The binder covered a surface of the DUF3237 domain-containing protein made up of an exposed strand near the N-terminus, a neighboring patch of phenylalanine and proline, and a loop bearing proline and arginine. All structures and binding outcomes described here were predicted by computation, not measured.

Target sequence: MAFQLELRPTPPLQLTPECLVHTGIARLFVTGMLVQGSGAPPEQFGFFIPTATPLPVTATEPQLLAEAHLMTGIATSTSGNFPFGVEHVQAAYLPDPRGGTDRWLYLSGAAHVGREIRLGYRVTVVSM

Starting minibinder, 83 residues: KPELTAKQKEVSAAFEKQKPKKLKGKEFKDYYVSDNEDFDITYLLAEYKDKDGNELEALFAADKDGDIELIQLTFFGDDGFDQ

Here is the predicted structure of the unmutated complex.
Amino acid sequence: MAFQLELRPTPPLQLTPECLVHTGIARLFVTGMLVQGSGAPPEQFGFFIPTATPLPVTATEPQLLAEAHLMTGIATSTSGNFPFGVEHVQAAYLPDPRGGTDRWLYLSGAAHVGREIRLGYRVTVVSM
Amino acid sequence: KPELTAKQKEVSAAFEKQKPKKLKGKEFKDYYVSDNEDFDITYLLAEYKDKDGNELEALFAADKDGDIELIQLTFFGDDGFDQ
């Protein structure tokens, strides 16, 4: 079973009329039996940015800078040596799950989750 | 009002039967269903409120077999993270 995802967004920062920064905390955790130890490859994750406004299919795509950083982690065992991490962080517009033809901002990456990690995320959106 | 596809109707019906008990203590408000045909996935976005009136959103995904999985839960409240 893949991990679960809880998001706690903060209000986005409108730095300029063209530059909007979405931030928040993502909690990735496993609710079932853990399948593997520290040697396994990282698992893929992704989530829609809840503070983002859907982008119409006719709109020019803005430039995106996606960032995420590890805040904390809880291992699969009492060992203190689990290699928590996040890598390959990127953002893109994907079909909006709420319906219609609009697209919604999606952040993705790969992570060593263990039982749980907490990531700080930041997606900078620059409109032209 | 847009007409739901056969797949969307199946996912909606399955959701209604299951009632997401994992969100016990939250007041369910509404849901929306859409498809991602590129990946053969149907999404369902459910809206809730907590006891303080803060909004929550749960995004579910259903595969071609109709199994529904919660993939993203968003808390818009100013509650902070659990310790």
């Amino acid at each position: 079973m893949a991990f679960q995802l809880e998001l706690r967004p903060t209000p986005p920062l409108q730095l300029t009329p063209e530059c909007l920064v979405h931030t928040g905390i993502a909690r990735l955790f496993v609710t079932g039996m853990l399948v593997q130890g520290s040697g396994a490859p990282p698992e893929q994750f992704g989530f829609f940015i809840p503070t983002a406004t859907p982008l119409p299919v006719t709109a020019t795509e803005p430039q995106l800078l996606a960032e995420a950083h590890l805040m904390t982690g809880i291992a699969t065992s009492t060992s203190g040596n689990f290699p928590f991490g996040v890598e390959h962080v990127q953002a893109a517009y994907l079909p909006d799950p709420r319906g219609g033809t609009d697209r919604w901002l999606y952040l993705s990456g790969a992570a060593h989750v263990g039982r749980e990690i907490r990531l700080g995320y930041r997606v900078t959106v620059v409109s032209m | 009002k847009p007409e739901l596809t056969a797949k969307q109707k199946e996912v909606s019906a399955a959701f209604e039967k299951q009632k997401p008990k994992k969100l016990k203590g939250k007041e369910f408000k509404d849901y929306y269903v859409s498809d991602n045909e590129d990946f053969d996935i149907t999404y369902l976005l459910a809206e809730y409120k907590d006891k303080d009136g803060n909004e929550l959103e749960a995004l579910f995904a259903a595969d071609k077999d109709g199994d529904i999985e919660l993939i993203q839960l968003t808390f818009f409240g100013d509650d902070g993270f659990d310790q």

The binder's fourth strand paired with the target's backbone at Leu5 and Leu7. Its other strands met the target loop around Pro97 and Arg98, and its C-terminal loop lay over target Arg8. Each variant was made by swapping binder residues in the current lead, initially the starting design, and was compared with that lead.

## Variant 1

Aspartate 30 to leucine, serine 34 to aspartate, threonine 74 to isoleucine and phenylalanine 81 to tyrosine came together. Binder Asp30 had no regular partner, Ser34 hydrogen-bonded to the backbone of target Pro97, Thr74 rested on target Leu7, Pro9 and Pro50, and Phe81 covered target Arg8, Ile25 and Arg118. The variant ranked far worse. No reliable complex was predicted, and no single swap could be blamed.

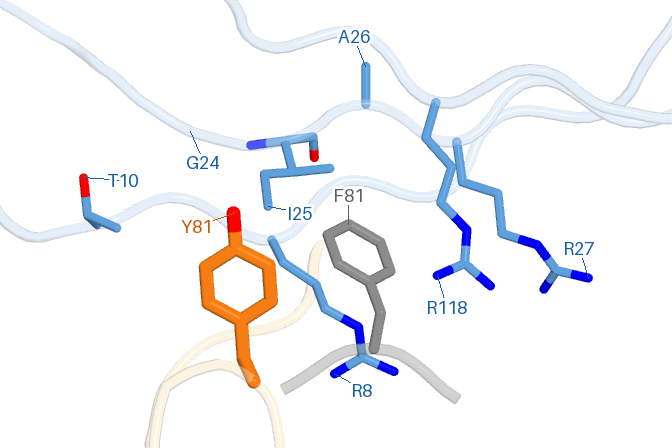
Phenylalanine 81 to tyrosine, overlaid on the earlier pose, with the old side chain gray, the new one orange and target residues, including Arg8, Ile25 and Arg118, blue. The close-ups each come from a single predicted structure, whose polar contacts are dashed; the text follows the consensus of the predictions, so the two can differ.

## Variant 2

The only swap was leucine 73 to asparagine, in the fourth strand. The leucine shared backbone hydrogen bonds with target Leu5 and Leu7 and leaned against target Glu6. This design ranked far worse, and its placement became uncertain. Asparagine has the same backbone groups but is polar and less suited to strands, so the pairing probably depended on support from the leucine side chain.

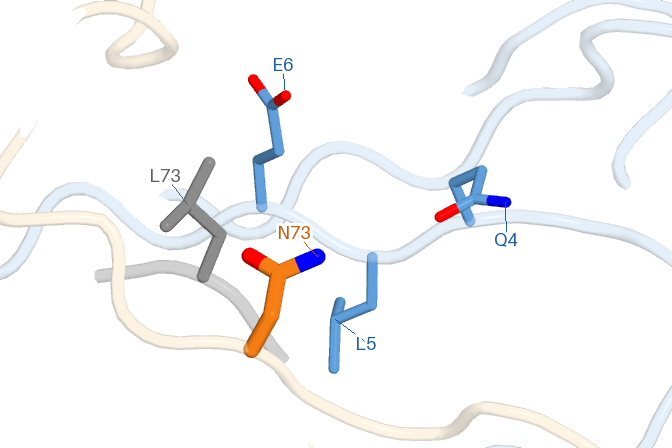
Leucine 73 to asparagine beside target Gln4, Leu5 and Glu6.

## Variant 3

Proline 20 to alanine, asparagine 36 to aspartate and aspartate 50 to asparagine accompanied threonine 74 to isoleucine. Binder Pro20 and Asp50 made no lasting contact, Asn36 grazed target Pro95, and Thr74 sat against target Leu7, Pro9 and Pro50. The result ranked far worse, with no dependable pose. As the only swap central to the interface, the isoleucine was the likeliest cause.

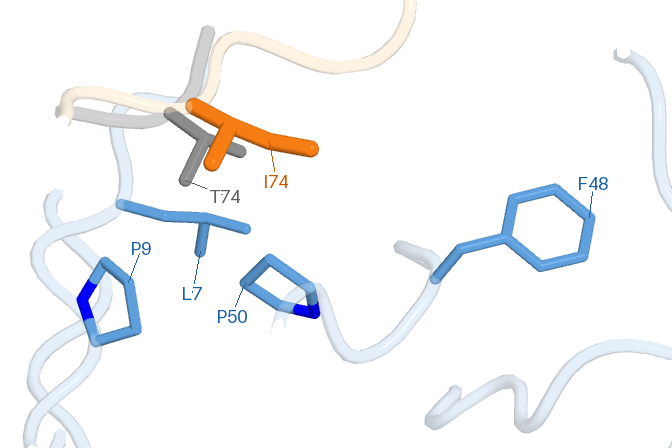
Threonine 74 to isoleucine among target Leu7, Pro9, Phe48 and Pro50.

## Variant 4

Serine 34 to histidine was paired with phenylalanine 76 to isoleucine. The first-strand serine hydrogen-bonded to target Pro97, while the loop phenylalanine lay on target Pro9 and Pro50. The pair ranked worse and left the new contacts unclear. Histidine may have been too bulky for the serine's place, or isoleucine a poor substitute for a flat ring against prolines.

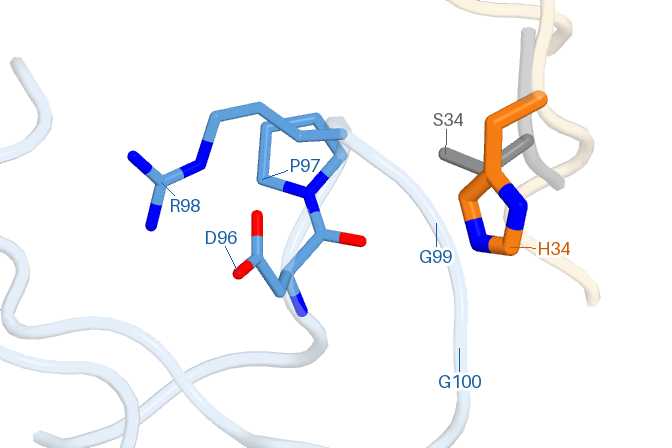
Serine 34 to histidine by the target loop from Asp96 to Gly100.

## Variant 5

This variant combined lysine 26 to tyrosine, isoleucine 71 to alanine, glutamine 72 to phenylalanine and phenylalanine 81 to tyrosine. Binder Gln72 nestled against target Leu7, Phe47 and Phe48, hydrogen-bonding to the Phe48 backbone. Binder Lys26 had no steady partner, Ile71 brushed target Leu5, and Phe81 covered target Arg8, Ile25 and Arg118. It ranked far worse and could not be placed reliably. Phenylalanine cannot supply glutamine's side-chain hydrogen bond, which was one possible reason.

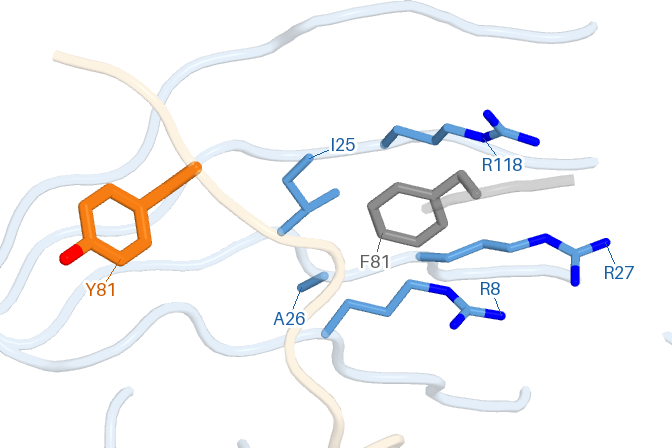
Phenylalanine 81 to tyrosine, overlaid on the earlier pose near target Arg8, Ile25 and Arg118.

## Variant 6

The swaps were glutamine 72 to methionine, leucine 73 to phenylalanine, aspartate 79 to asparagine and phenylalanine 81 to methionine. Binder Gln72 and Leu73 held target Phe48 and the paired strand, respectively; Asp79 skimmed target Arg8, on which binder Phe81 rested. The combination ranked far worse. No trustworthy complex emerged, perhaps because two neighboring strand residues lost their fit at once.

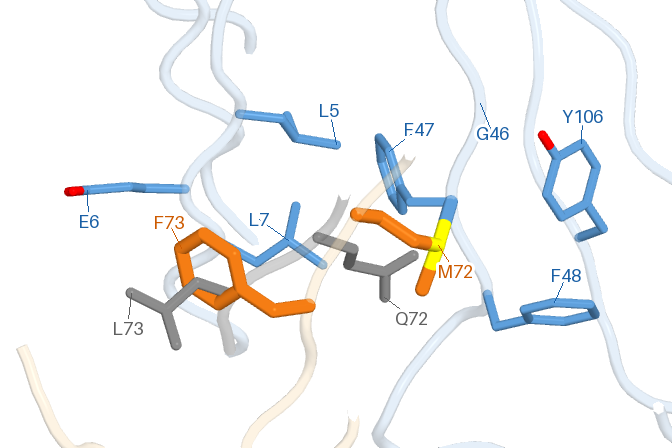
Glutamine 72 to methionine and leucine 73 to phenylalanine near target Leu5, Leu7, Phe47 and Phe48.

## Variant 7

Glutamine 72 to tryptophan and leucine 73 to arginine replaced the residues bonded to target Phe48 and to target Leu5 and Leu7. Together they ranked far worse, leaving the binding position unresolved. A large ring and a long charged chain may both have fitted poorly here, though their effects could not be separated.

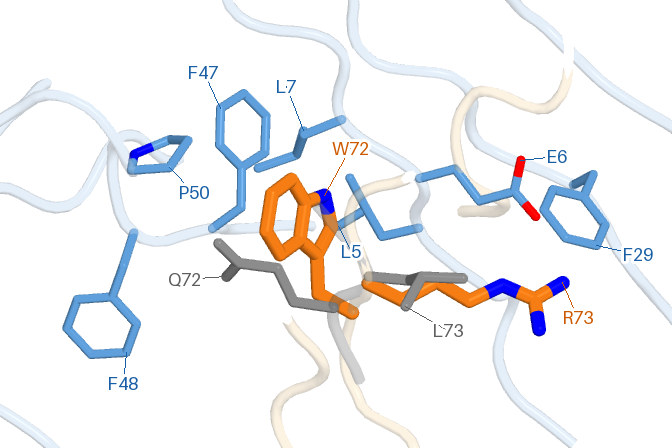
Glutamine 72 to tryptophan and leucine 73 to arginine, overlaid on the earlier pose near target Leu5, Glu6, Leu7 and Phe48.

## Variant 8

Glutamate 10 to alanine changed a helix residue with no regular target contact, and phenylalanine 76 to leucine changed the ring on target Pro9 and Pro50. The design ranked worse. Neither new residue kept steady contact with the target. Aromatic faces stack well on proline, so losing that packing plausibly explained this result and contributed to variant 4.

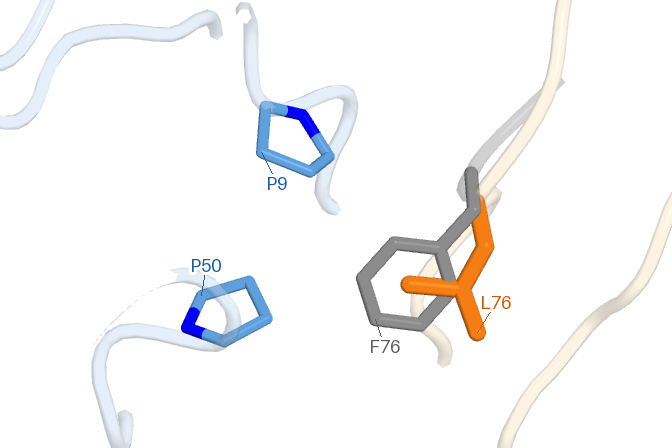
Phenylalanine 76 to leucine with target Pro9 and Pro50.

## Variant 9

Isoleucine 41 to leucine, leucine 45 to phenylalanine, threonine 74 to isoleucine and aspartate 82 to asparagine were combined. Binder Ile41 lacked a consistent partner, Leu45 lay against target Arg98, Thr74 met target Leu7, Pro9 and Pro50, and Asp82 scarcely reached target Arg118. This set ranked far worse, without a credible pose. Suspicion again fell on position 74, although the added bulk at 45 could also have mattered.

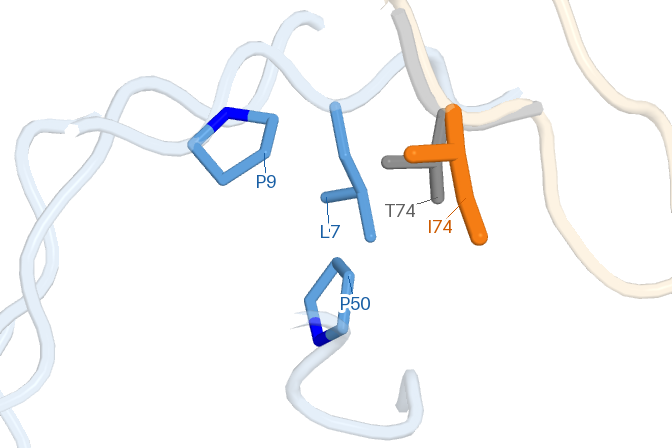
Threonine 74 to isoleucine beside target Leu7, Pro9 and Pro50.

## Variant 10

Asparagine 36 to tyrosine joined three fourth-strand swaps: isoleucine 71 to phenylalanine, glutamine 72 to lysine and phenylalanine 75 to asparagine. Binder Asn36 and Ile71 lightly touched target Pro95 and Leu5, respectively. Binder Gln72 bonded to target Phe48, and Phe75 paired with target Leu7 while covering Glu6 and Arg8. The variant ranked far worse, and its contacts were uncertain. A charge beside the target's phenylalanines, or a less stable strand, might have been responsible.

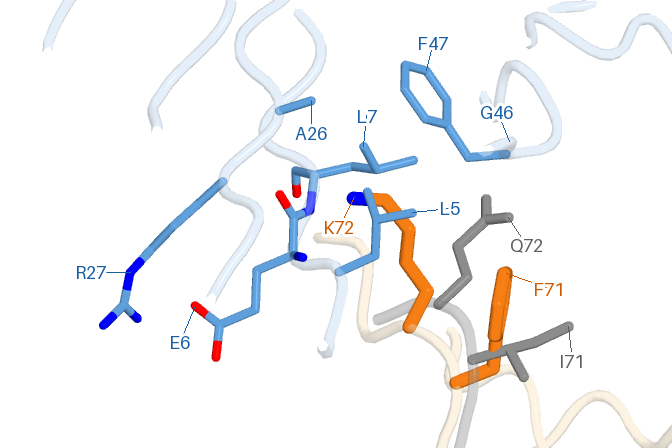
Glutamine 72 to lysine and isoleucine 71 to phenylalanine, overlaid on the earlier pose near target Leu5, Leu7 and Phe47.

## Variant 11

Proline 20 to glutamate, at a loop position without lasting contact, came with threonine 74 to isoleucine, facing target Leu7, Pro9 and Pro50. The outcome was a far worse ranking and no reliable placement. Although never tested alone, binder Ile74 was common to four large setbacks. The spot may have been too tight for isoleucine, or needed threonine's hydroxyl, despite its nonpolar lining.

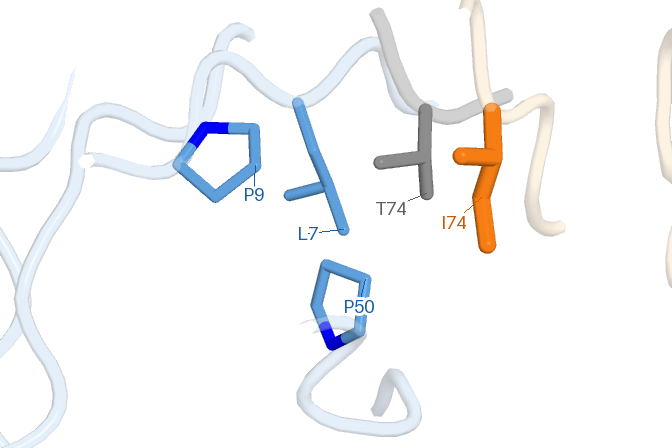
Threonine 74 to isoleucine facing target Leu7, Pro9 and Pro50.

## Variant 12

The swaps were valine 33 to leucine, leucine 70 to valine, aspartate 79 to glutamate and aspartate 82 to isoleucine. Binder Val33 had no steady contact, and the others only grazed target Gln4, Arg8 and Arg118, respectively. The design ranked worse and gave no convincing complex. Such marginal contacts did not explain the loss.

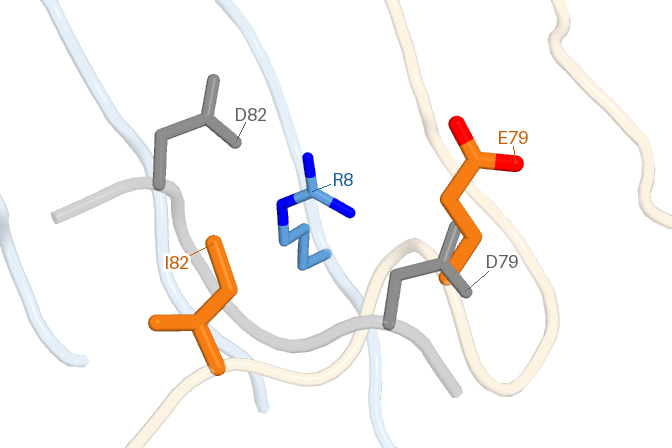
Aspartate 82 to isoleucine and aspartate 79 to glutamate, overlaid on the earlier pose near target Arg8.

## Variant 13

Leucine 59 to alanine shortened a third-strand residue resting on target Phe48 and Pro97, while leucine 73 to tyrosine enlarged one paired with target Leu5 and Leu7. These swaps ranked far worse, with the pose in doubt. Alanine may have left a gap in the nonpolar packing, and tyrosine, like the other replacements at 73, may have lacked leucine's fit.

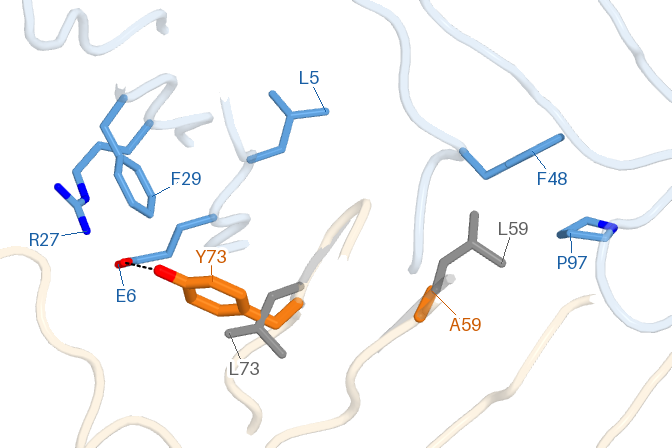
Leucine 73 to tyrosine and leucine 59 to alanine near target Leu5, Glu6, Phe48 and Pro97.

## Variant 14

Phenylalanine 75 to isoleucine and phenylalanine 76 to isoleucine replaced adjacent rings, the first on target Glu6 and Arg8, the second on target Pro9 and Pro50. The variant ranked worse. Its contacts could not be assigned with confidence, but the result agreed with a preference for a ring at 76.

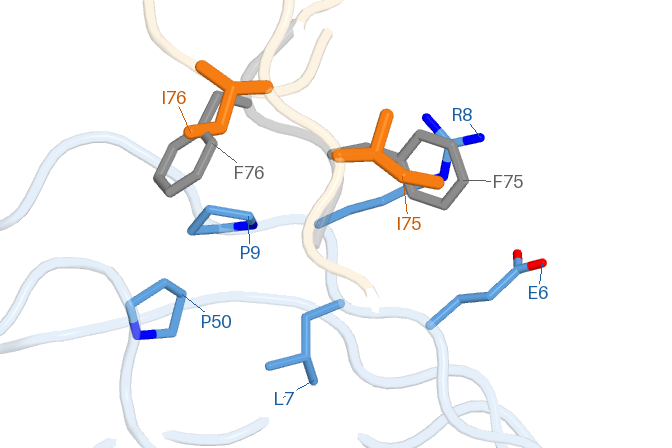
Phenylalanines 75 and 76 to isoleucine near target Glu6, Arg8, Pro9 and Pro50.

## Variant 15

Glycine 80 to leucine added a side chain where the binder's loop backbone hydrogen-bonded to target Arg8. It ranked about the same and was not kept. The leucine lay against target Arg8, Thr10 and Ile25, but the hydrogen bond disappeared, and binder Phe81 lost its packing against target Arg8 and Arg118. Gains and losses apparently cancelled.

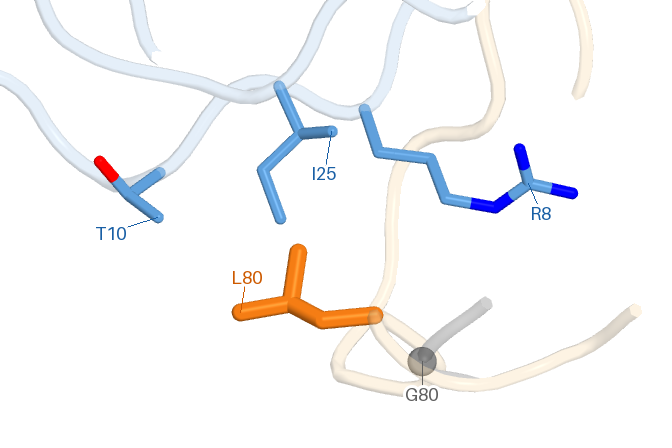
Glycine 80 to leucine with target Arg8, Thr10 and Ile25.

## Variant 16

Lysine 19 to tyrosine altered a loop residue that had no regular target contact. The variant ranked better and became the current lead. The tyrosine hydrogen-bonded to target Gln4, and binder Lys22 formed a salt bridge with target Glu6, though it also approached the like charge of target Arg27. Binder Phe81 gained target Glu6 and lost Arg118, while binder Phe75 came off target Arg8. Tyrosine's rigid, hydroxyl-tipped side chain probably helped anchor another loop at the interface edge.

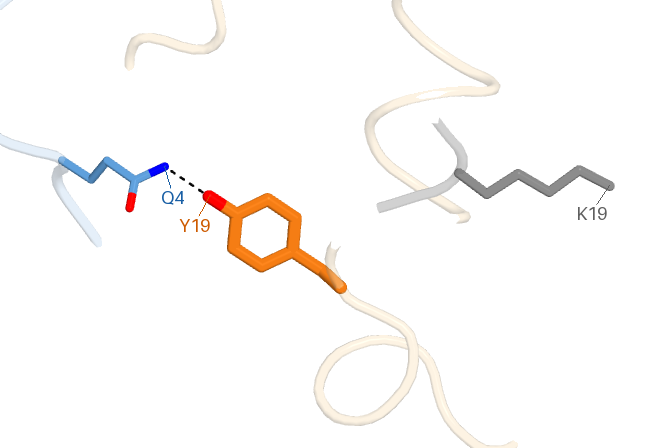
Lysine 19 to tyrosine near target Gln4, with the old binder overlaid on the new pose.

## Variant 17

Lysine 17 to arginine, leucine 45 to methionine, glycine 77 to aspartate and phenylalanine 81 to tryptophan came together. Binder Lys17, in the helix, had no steady partner, Leu45 met target Arg98, Gly77 brushed target Arg8, and Phe81 now covered target Glu6, Leu7, Arg8, Ile25 and Arg27. The set ranked better, and all four swaps joined Tyr19 in the current lead.

The methionine reached target Trp104 as well as Arg98, and the new tryptophan kept the phenylalanine's partners. Binder Asp77 and Asp82 gained backbone hydrogen bonds to target Arg8 and Arg118, respectively. Longer reach, a broader ring or negative charge near arginine could each have helped, but none was tested alone.

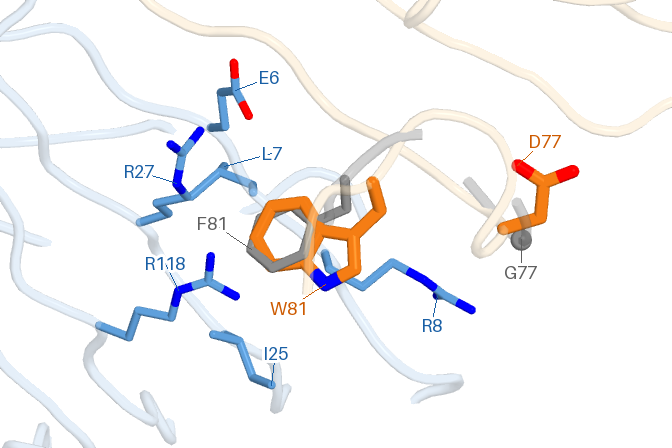
Phenylalanine 81 to tryptophan and glycine 77 to aspartate near target Glu6, Arg8, Ile25, Arg27 and Arg118.

## Variant 18

Serine 12 to isoleucine changed a helix position without lasting target contact, and asparagine 36 to aspartate changed one that grazed target Pro95. With a better ranking, both entered the current lead. Neither made new contacts, although binder Phe76 gained a backbone hydrogen bond to target Arg8 and binder Asp82 lost its bond to target Arg118. The contacts did not clearly explain the gain. The result did suggest that binder Asp36 had not been the problem in variant 3.

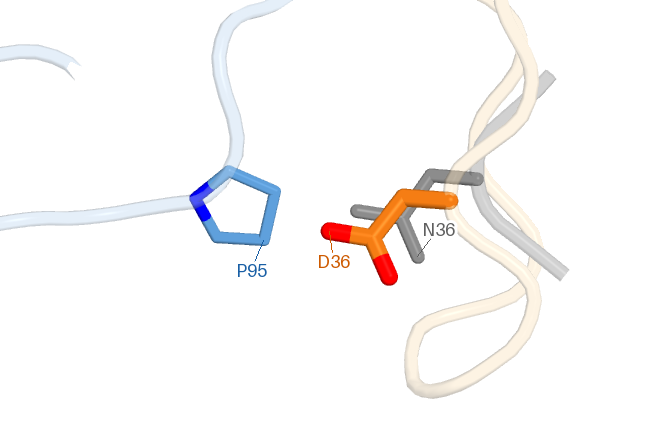
Asparagine 36 to aspartate beside target Pro95.

## The resulting design

Variant 18 was the best overall, ranking far better than the start with a confidently predicted interface. It carried serine 12 to isoleucine, lysine 17 to arginine, lysine 19 to tyrosine, asparagine 36 to aspartate, leucine 45 to methionine, glycine 77 to aspartate and phenylalanine 81 to tryptophan. In its modelled complex, binder Tyr32 also rested on target Arg98, and binder Asp78 formed a salt bridge with target Arg8.

Final sequence: KPELTAKQKEVIAAFERQYPKKLKGKEFKDYYVSDDEDFDITYLMAEYKDKDGNELEALFAADKDGDIELIQLTFFDDDGWDQ

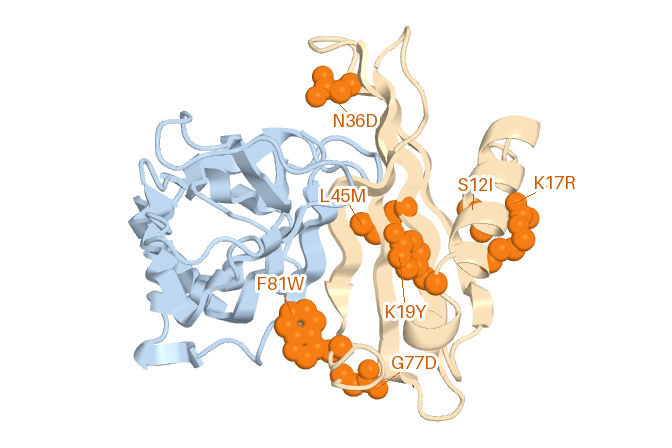
The whole final complex, with the target pale blue, the binder pale orange and side chains that differ from the start as orange spheres.

## What the target wanted

The predictions favored an unchanged pairing strand on the binder: glutamine at 72 to reach the backbone of target Phe48, leucine at 73, a small threonine at 74 and phenylalanine at 75, followed by an aromatic ring at 76 against the target's prolines. The best design also kept a small hydrogen-bonding serine at 34 and a nonpolar leucine at 59, both facing target Pro97.

Predicted gains came from outside that core. Tyrosine at 19, bonding to target Gln4, was the only one isolated. A flexible methionine at 45, an acidic loop near target Arg8 and a broad ring at 81 were favored as a group.

The predictions argued most directly against asparagine at 73. On evidence from combined swaps, they also disfavored other replacements at 72 and 73, isoleucine at 74, and leucine or isoleucine in place of the ring at 76.